# Fitting a Nanobody to a TonB Family Protein

A surface that mixes charged, polar and hydrophobic groups poses a problem of compensation: a binder must cover nonpolar patches while replacing the hydrogen bonds that polar groups lose when water is displaced. Here the surface was made of strands and loops of a TonB family protein from Ponticaulis sp., possibly a single domain of it, and the binder was a 124-residue nanobody. All structures and outcomes below were predicted by computation, and none came from an assay.

Target sequence: MRFERATGVPVRAPIVEYPHRALTRGIEGDCEVSFSIDAAGRPFGVSASCTDEIFARSSARAVEQTLFAAPVRNGVPVGQGNLVYPIQYRLED

Starting nanobody: QVQLVESGGGLVQAGGSLKVSCAASGRSISDYAMAWFRQAPGKEREFVSGISRFGRTNYADSVKGRFTISRDNTKNTVSLQMDSLKPEDTAVYYCAAADGRLWNRDRAGGYDYWGQGTQVTVSS

Predicted structure:
């Protein structure tokens, strides 16, 4: 059985900022960021779904500001849709 | 590692309903995105429906409005309610799980763990 993982991996890990209001209130959460990338690896159509809305903007921004490695088909970079990037917000024990 | 076992397949007449279930063991599915795929003889495995860790659902166009995916993290199960069944829905239905890394949610390559499948046959 040959199944391939998504090829649109980030060139560098997304930089995720803990929202100040969540940090000071001790709120933790999880997000899933849905998006697509174009042939240059730039994200578009970015939408975050989170356990708490307080994390949505920070999570969407992290993906929006990240460059992804575009998949190559027959030697040519192509876009990729239906990508999901998970983000966890955890405070240190 | 999570192990997935499908059940609930069978023979049903066109227009009928059937529910298939996926029981997970080894790990809680609360950390996984879950999906159903299906494969008819001589065809490639195709996406049917998915449900995220947060309960967001998506459906292939061919089943939208007829099929409903649900998850029960307490019972560690994922279910697919199939209504208004058609002969073209005949296939082996597979449960799949993704461990929360970057993935394509509607492609088989986005999922790490698979069940053995359950046969659904819709007669005319």

Residues are numbered sequentially along each chain, without an antibody numbering scheme. In the starting model, the nanobody's CDR2 loop lay against the target's Asp30, Cys31, Glu32, Ser49 and Thr51. Its CDR3 loop ran along the target's Asn82 to Pro86 and reached Phe35, while framework residues touched the target's N-terminus. Each round mutated the nanobody and compared the variant with the baseline, the best design up to that point.

## Round 1: Leu102 to Ile

This CDR3 mutation was expected to reduce affinity. Leucine had packed against the target's Gly8, Val9, Phe35 and Tyr85, whereas the variant could not be placed reliably. Isoleucine is equally hydrophobic but branches nearer the backbone, so shape may have been responsible. Leu102 stayed.

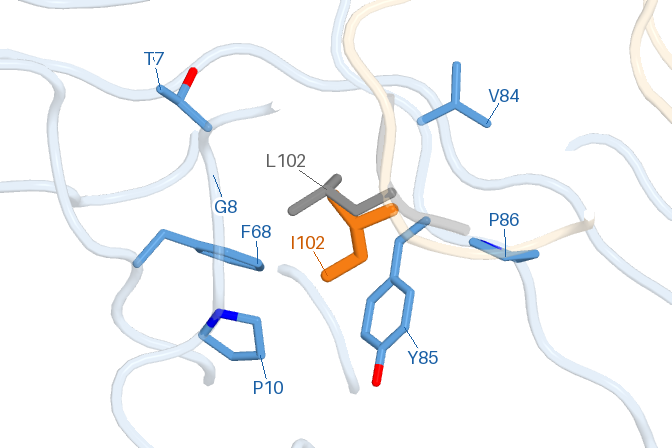
Leu102 to Ile near the target's Gly8, Pro10 and Tyr85, with the old side chain gray, the new one orange and target residues blue. Each close-up shows one of several predicted models, with close polar atoms joined by dashes; some don't hold up in repeat predictions, and the text doesn't count them.

## Round 2: Phe54 to Leu

Leucine at this CDR2 position was expected to enhance affinity. It kept the phenylalanine's packing on the target's Asp30, Cys31 and Glu32 but no longer reached Thr51. In CDR3, Arg105 gained a hydrogen bond to the target's Asn82. The smaller side chain may have let both loops settle more comfortably, and the variant became the baseline.

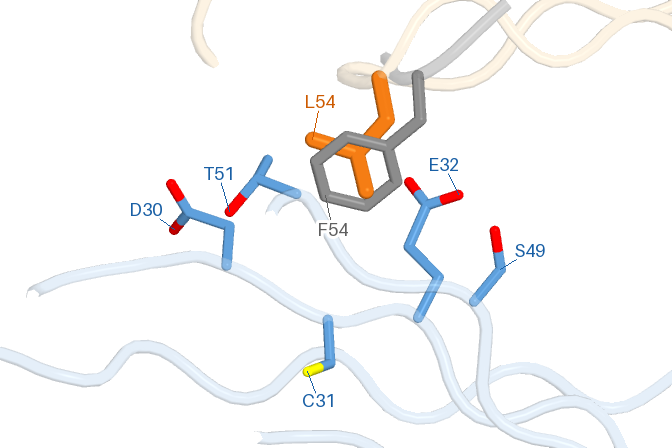
Phe54 to Leu beside the target's Asp30, Cys31, Glu32 and Thr51.

## Round 3: Arg53 to Ser, Gly100 to Trp and Ala108 to Thr

Together, these mutations were expected to reduce affinity sharply. In the baseline, Arg53 of CDR2 formed a salt bridge with the target's Asp30, while in CDR3 Gly100 grazed the target's Pro86 and Ala108 packed on its Phe3. The variant had no dependable binding geometry. Losing the charge pair or adding bulk could have been the cause, but the effects were inseparable, and none of the mutations was kept.

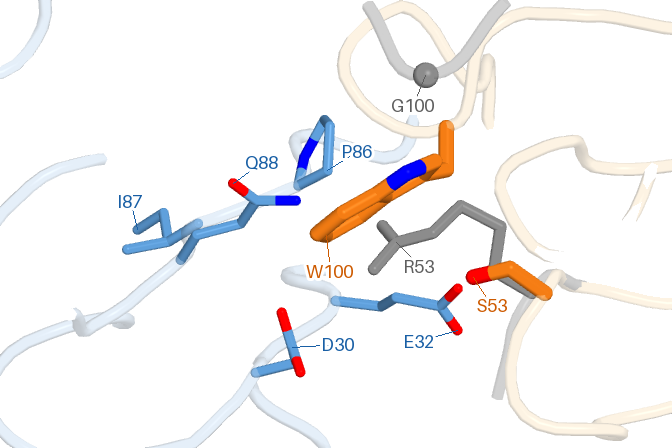
Gly100 to Trp and Arg53 to Ser, laid onto the baseline's pose, near the target's Asp30, Glu32 and Pro86.

## Round 4: Trp103 to Ile

A large reduction in affinity was expected from this CDR3 mutation. The backbone hydrogen bond to the target's Val84 survived, but packing on Val84 and Pro86 did not. The nanobody's Arg56, Asn104 and Arg105 also lost hydrogen bonds to the target's Ser49, Gly81 and Asn82, respectively. The broad ring apparently supported contacts beyond its own, and it was retained.

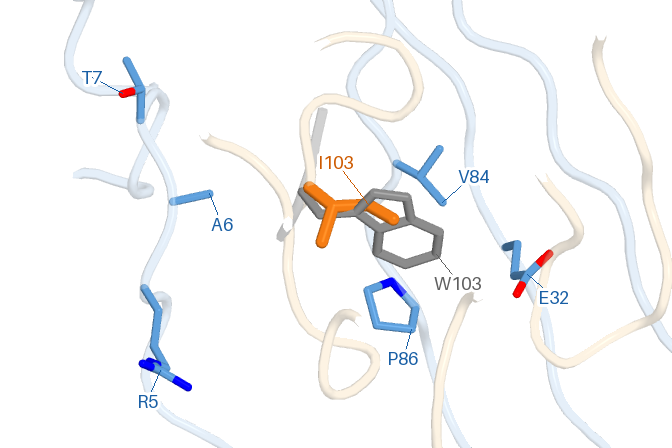
Trp103 to Ile near the target's Val84 and Pro86.

## Round 5: Arg56 to Gly

Removing this CDR2 side chain was expected to leave affinity about the same. Arginine had packed on and hydrogen-bonded to the target's Ser49, whereas glycine made no lasting contact. Holding a long, flexible side chain in place may have cost about as much as those contacts returned. The baseline was unchanged.

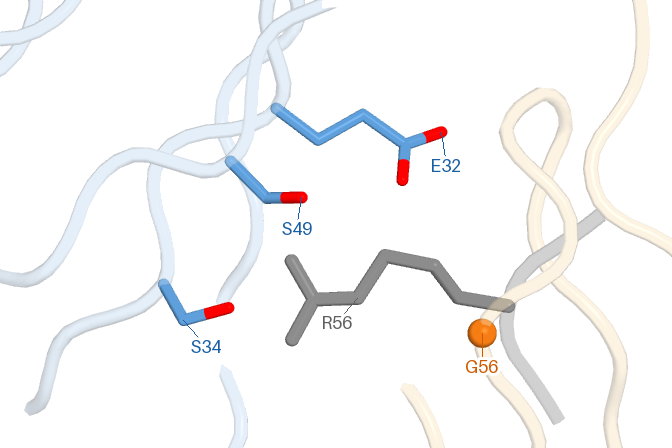
Arg56 to Gly near the target's Glu32, Ser34 and Ser49.

## Round 6: Arg56 to Asn, Leu102 to Phe and Gly110 to Ser

This combination was expected to enhance affinity, and all three mutations entered the baseline. Asn56 hydrogen-bonded to the target's Glu32 as well as Ser49. Leu102 had been packing on the target's Phe35, Phe68 and Tyr85, and phenylalanine extended that coverage to Gly8, Pro10, Leu83 and Val84. Position 110 of CDR3 merely traded a glancing contact with the target's Arg5 for one with Ala6. An amide among polar groups and a ring in a hydrophobic pocket were both plausible contributors, though neither was tested alone.

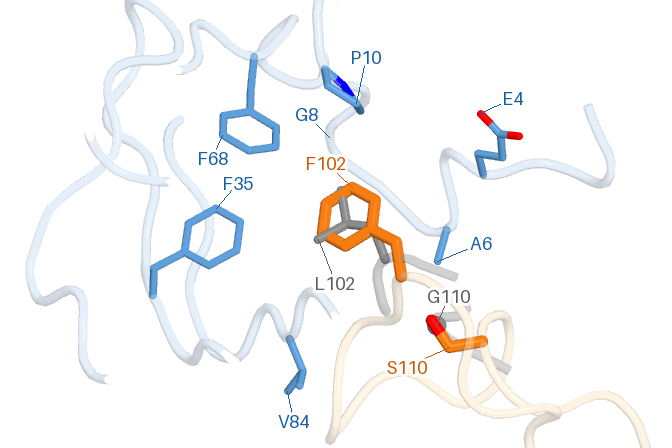
Leu102 to Phe and Gly110 to Ser, with the target's Ala6, Pro10, Phe35 and Phe68.

## Round 7: Arg101 to Ala, Phe102 to Leu and Ser110 to Asp

Affinity was expected to fall with these CDR3 mutations, and they were discarded. Leu102 reached only the target's Phe35, Phe68 and Tyr85, while position 101 touched the target lightly both before and after. Asp110 gained hydrogen bonds to the target's Arg5 and Thr7, but Arg105 lost one to its Ser34. A less well filled pocket may have outweighed the new polar contacts, although no single mutation could be blamed.

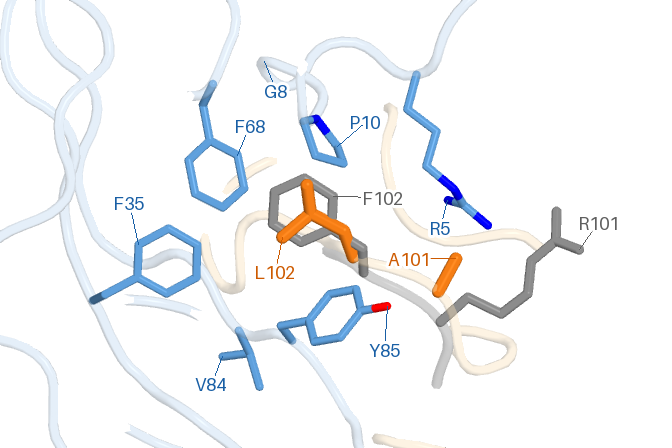
Phe102 to Leu and Arg101 to Ala near the target's Arg5, Phe35, Phe68 and Tyr85.

## Round 8: Gly109 to Asp

No appreciable change in affinity was expected. Neither residue at this CDR3 position made steady contact with the target. The nanobody's Arg107 no longer sat close to the like-charged Arg73 of the target, but this brought no evident benefit, and Gly109 stayed.

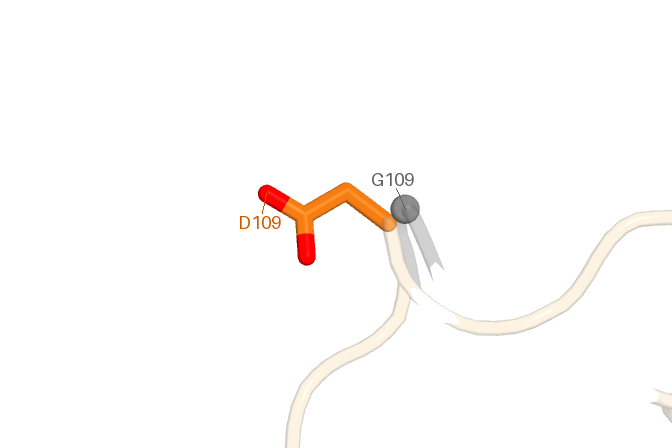
Gly109 to Asp, with no target residue close enough to be drawn.

## Round 9: Asn104 to Pro

Proline in this part of CDR3 was expected to reduce affinity greatly. Asparagine had hydrogen-bonded to the backbone of the target's Gly81 and packed on Asn82 and Leu83, whereas proline only packed on Gln80 and Leu83. The neighbors suffered too: Trp103 lost its backbone bond and packing with the target's Val84, and Arg105 lost a hydrogen bond to Asn82. Proline cannot donate a hydrogen bond and restricts the backbone, which probably disturbed pairing with the target strand. Asn104 was kept.

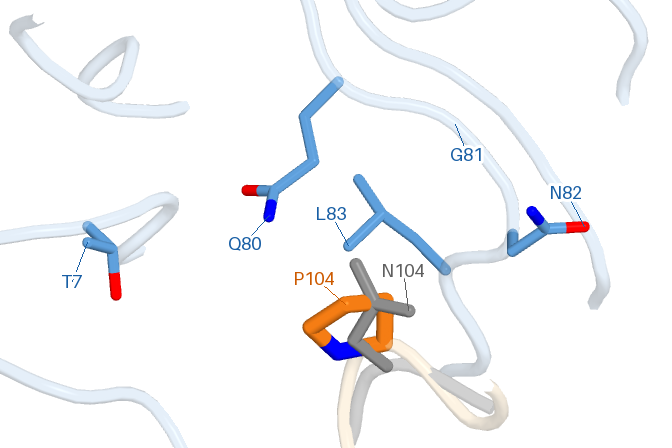
Asn104 to Pro beside the target's Gln80, Gly81, Asn82 and Leu83.

## Round 10: Leu54 to Ile

Exchanging leucine for its isomer was expected to reduce affinity. Isoleucine still packed on the target's Cys31 and Glu32, but gave up Asp30 for Thr51. This shift suggested that the position of the branch mattered as well as volume. The baseline kept leucine.

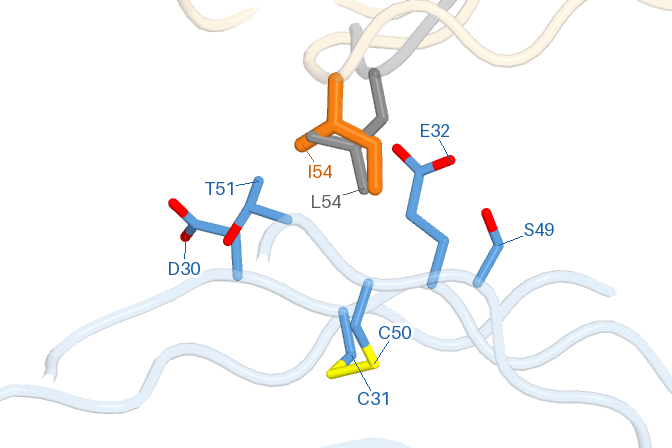
Leu54 to Ile beside the target's Asp30, Cys31, Glu32 and Thr51.

## Round 11: Leu54 to Phe

Restoring the original residue was expected to reduce affinity substantially. The ring left the target's Asp30 and spread over Cys31, Glu32, Ser49, Cys50 and Thr51. Meanwhile, the nanobody's Asn104 lost packing on the target's Asn82, and Arg105 lost a hydrogen bond to it. As in round 2, bulk in CDR2 seemed to come at the expense of CDR3, and Leu54 remained.

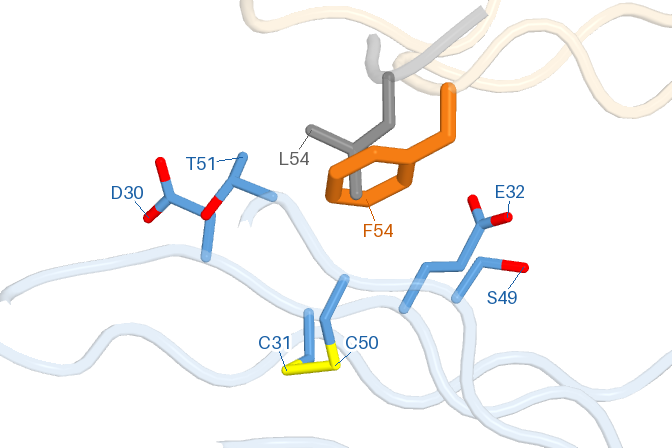
Leu54 to Phe near the target's Asp30, Glu32, Ser49 and Thr51.

## Round 12: Trp103 to Ile

Repeated on the newer baseline, this mutation was again expected to reduce affinity severely. Isoleucine held the backbone bond to the target's Val84 without packing on it, and Arg105 lost packing and a hydrogen bond at the target's Asn82. The nanobody's Arg53 gained a salt bridge with the target's Asp30, but Arg101 moved near the like-charged Arg5 of the target. The backbone bond alone appeared insufficient, and the variant was dropped.

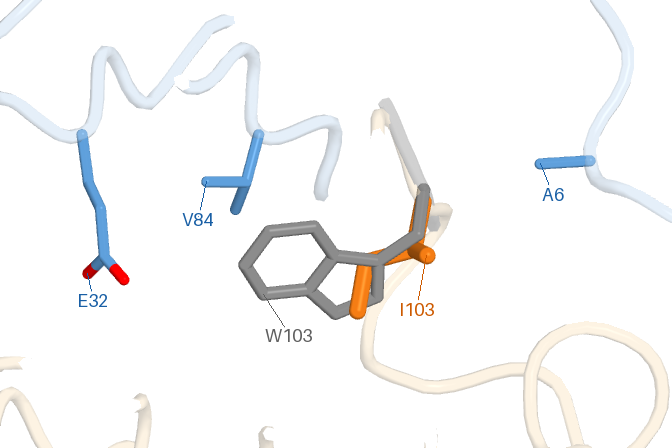
Trp103 to Ile with the target's Ala6, Glu32 and Val84.

## Round 13: Phe102 to His

A steep drop in affinity was expected with histidine. It packed only on the target's Val9, Pro10 and Tyr85, abandoning pocket residues such as Phe35, Phe68 and Leu83. The nanobody's Arg105 also lost a hydrogen bond to the target's Asn82. A smaller, polar ring was probably a poor match for these hydrophobic surroundings, and Phe102 was retained.

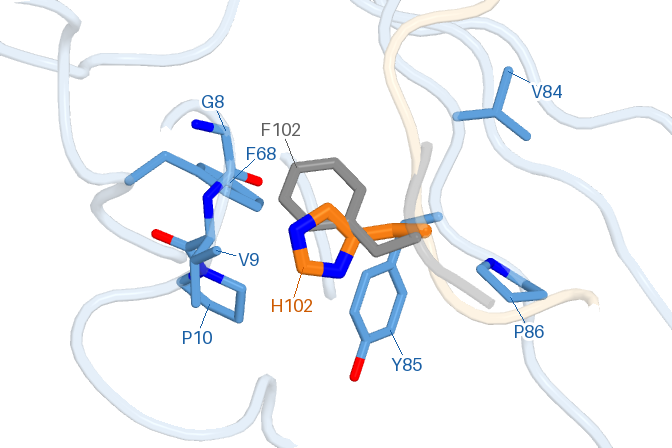
Phe102 to His near the target's Val9, Pro10, Phe68 and Tyr85.

## Round 14: Leu54 to His, Asp99 to Tyr and Ser110 to Glu

These mutations were jointly expected to reduce affinity markedly, and no trustworthy pose emerged. Leu54 had packed on the target's Asp30 to Glu32, while in CDR3 Asp99 had no stable contact and Ser110 only brushed the target's Ala6. Position 54 was already known to be sensitive, but the other mutations could have altered the loop's shape. All were set aside.

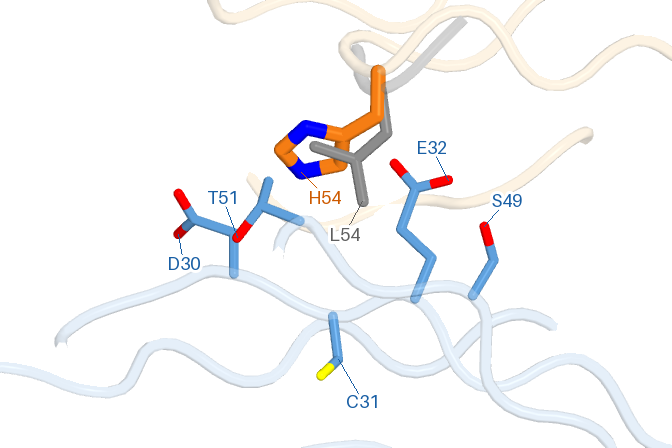
Leu54 to His, laid onto the baseline's pose, near the target's Asp30, Cys31 and Glu32.

## Round 15: Asn56 to Leu

This mutation was expected to reduce affinity by a wide margin. Leucine packed on the target's Glu32 and Ser49 where asparagine had hydrogen-bonded to them, and the nanobody's Asn104 and Arg105 both lost contacts with the target's Asn82. Because glycine had been tolerated earlier, the penalty may have come from covering polar groups without offering them a partner. Asn56 stayed.

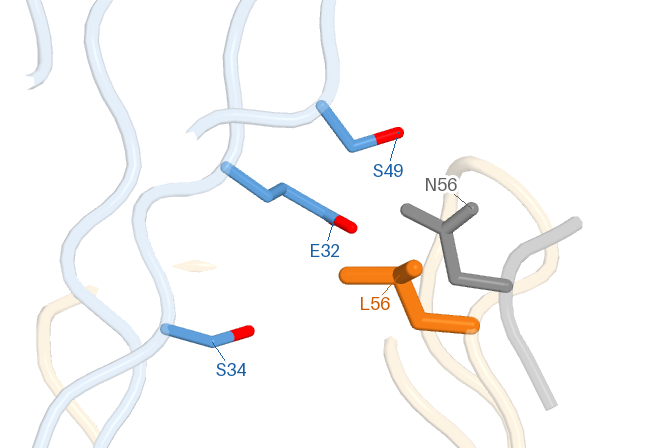
Asn56 to Leu beside the target's Glu32, Ser34 and Ser49.

## Round 16: Trp103 to Tyr

Tyrosine was expected to enhance affinity, and it joined the baseline. Like tryptophan, it packed on the target's Val84 and kept the backbone bond. The differences lay elsewhere: the nanobody's Arg53 gained a salt bridge with the target's Asp30 and a backbone hydrogen bond to Glu32, while Arg105 lost its bond to the target's Ser34. The smaller ring may have allowed CDR2 to seat better.

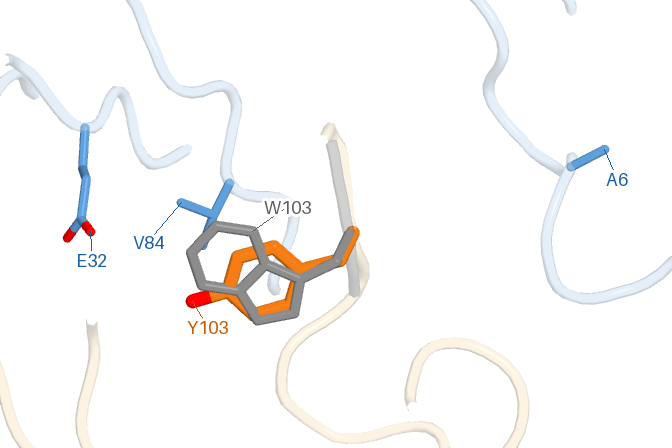
Trp103 to Tyr with the target's Ala6, Glu32 and Val84.

## Round 17: Tyr103 to Arg

With arginine, affinity was expected to decline. Both the packing and the backbone bond at the target's Val84 persisted, so local contacts did not explain the result. The nanobody's Arg53 did lose its backbone bond to the target's Glu32, hinting that a flexible, charged chain positioned the binder less well than the ring. Tyr103 was kept.

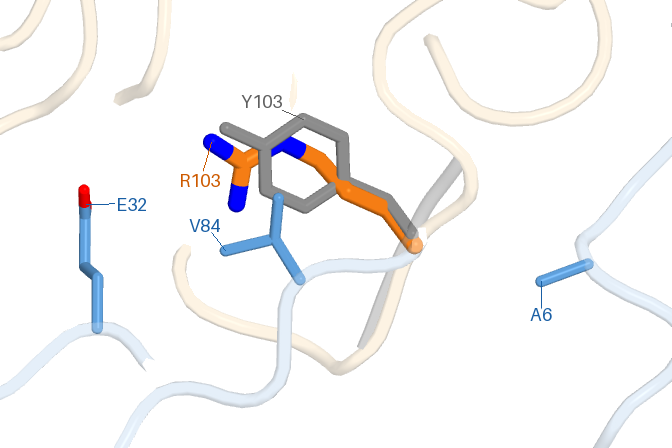
Tyr103 to Arg near the target's Ala6, Glu32 and Val84.

## Round 18: Arg107 to Val

Affinity was expected to stay essentially unchanged. Valine at this CDR3 position removed a positive charge near the target's Arg73 and packed on its Ala6. As round 8 had suggested, the repulsion seemed to cost little, perhaps because water screened it. The baseline stood.

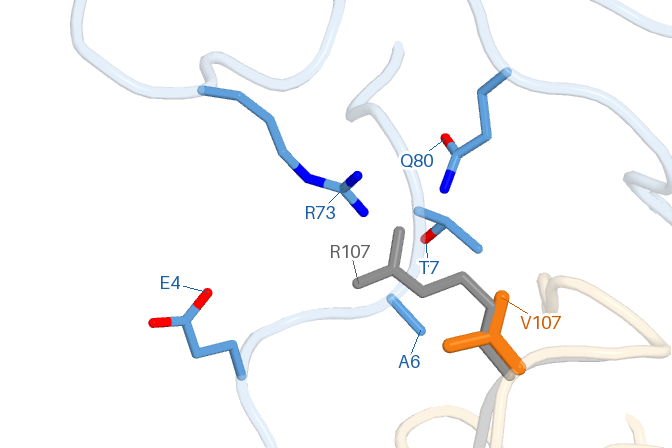
Arg107 to Val near the target's Ala6 and Arg73.

## The Final Design

The best design was the variant from round 16, which differed from the start by carrying Leu54, Asn56, Phe102, Tyr103 and Ser110. It was expected to have much higher affinity than the starting nanobody, although its modelled interface was only moderately confident.

Final nanobody: QVQLVESGGGLVQAGGSLKVSCAASGRSISDYAMAWFRQAPGKEREFVSGISRLGNTNYADSVKGRFTISRDNTKNTVSLQMDSLKPEDTAVYYCAAADGRFYNRDRAGSYDYWGQGTQVTVSS

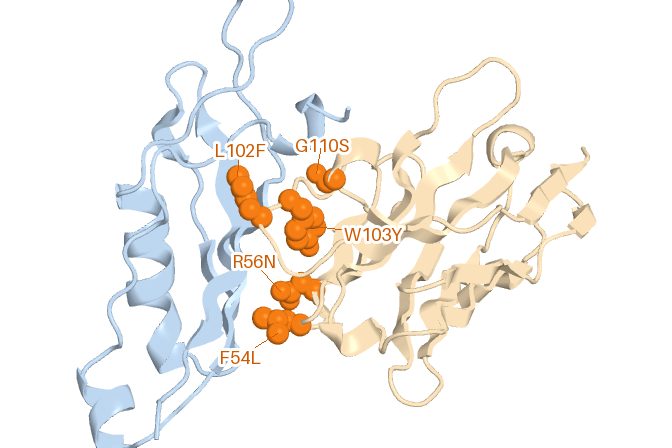
The final complex, with the target pale blue, the nanobody pale orange and side chains that differ from the start as orange spheres.

## What This Target Asks of a Binder

The predictions favored an interface carried by CDR3 positions 102 to 106. Position 102 was best served by phenylalanine, a nonpolar ring in the pocket around the target's Phe35, Phe68 and Tyr85. Position 103 favored an aromatic side chain on the target's Val84, with tyrosine ahead of tryptophan. Asn104, Arg105 and Asp106 supplied hydrogen bonds to the target's Gly81 and Asn82, though only Asn104 was probed by mutation.

In CDR2, the predictions favored leucine at position 54 and a small polar residue such as asparagine at 56, facing the target's Glu32 and Ser49. Alongside them, Ser52 bonded to the target's Glu32 and Arg53 paired with its Asp30.

They disfavored isoleucine at 54, 102 or 103, phenylalanine at 54, leucine at 56, histidine at 102, arginine at 103 and proline at 104, while the mutations at 107 and 109 mattered little. Overall, the favored side chains suited their own surroundings while preserving CDR3's hydrogen bonds along the target's Gly81 to Val84.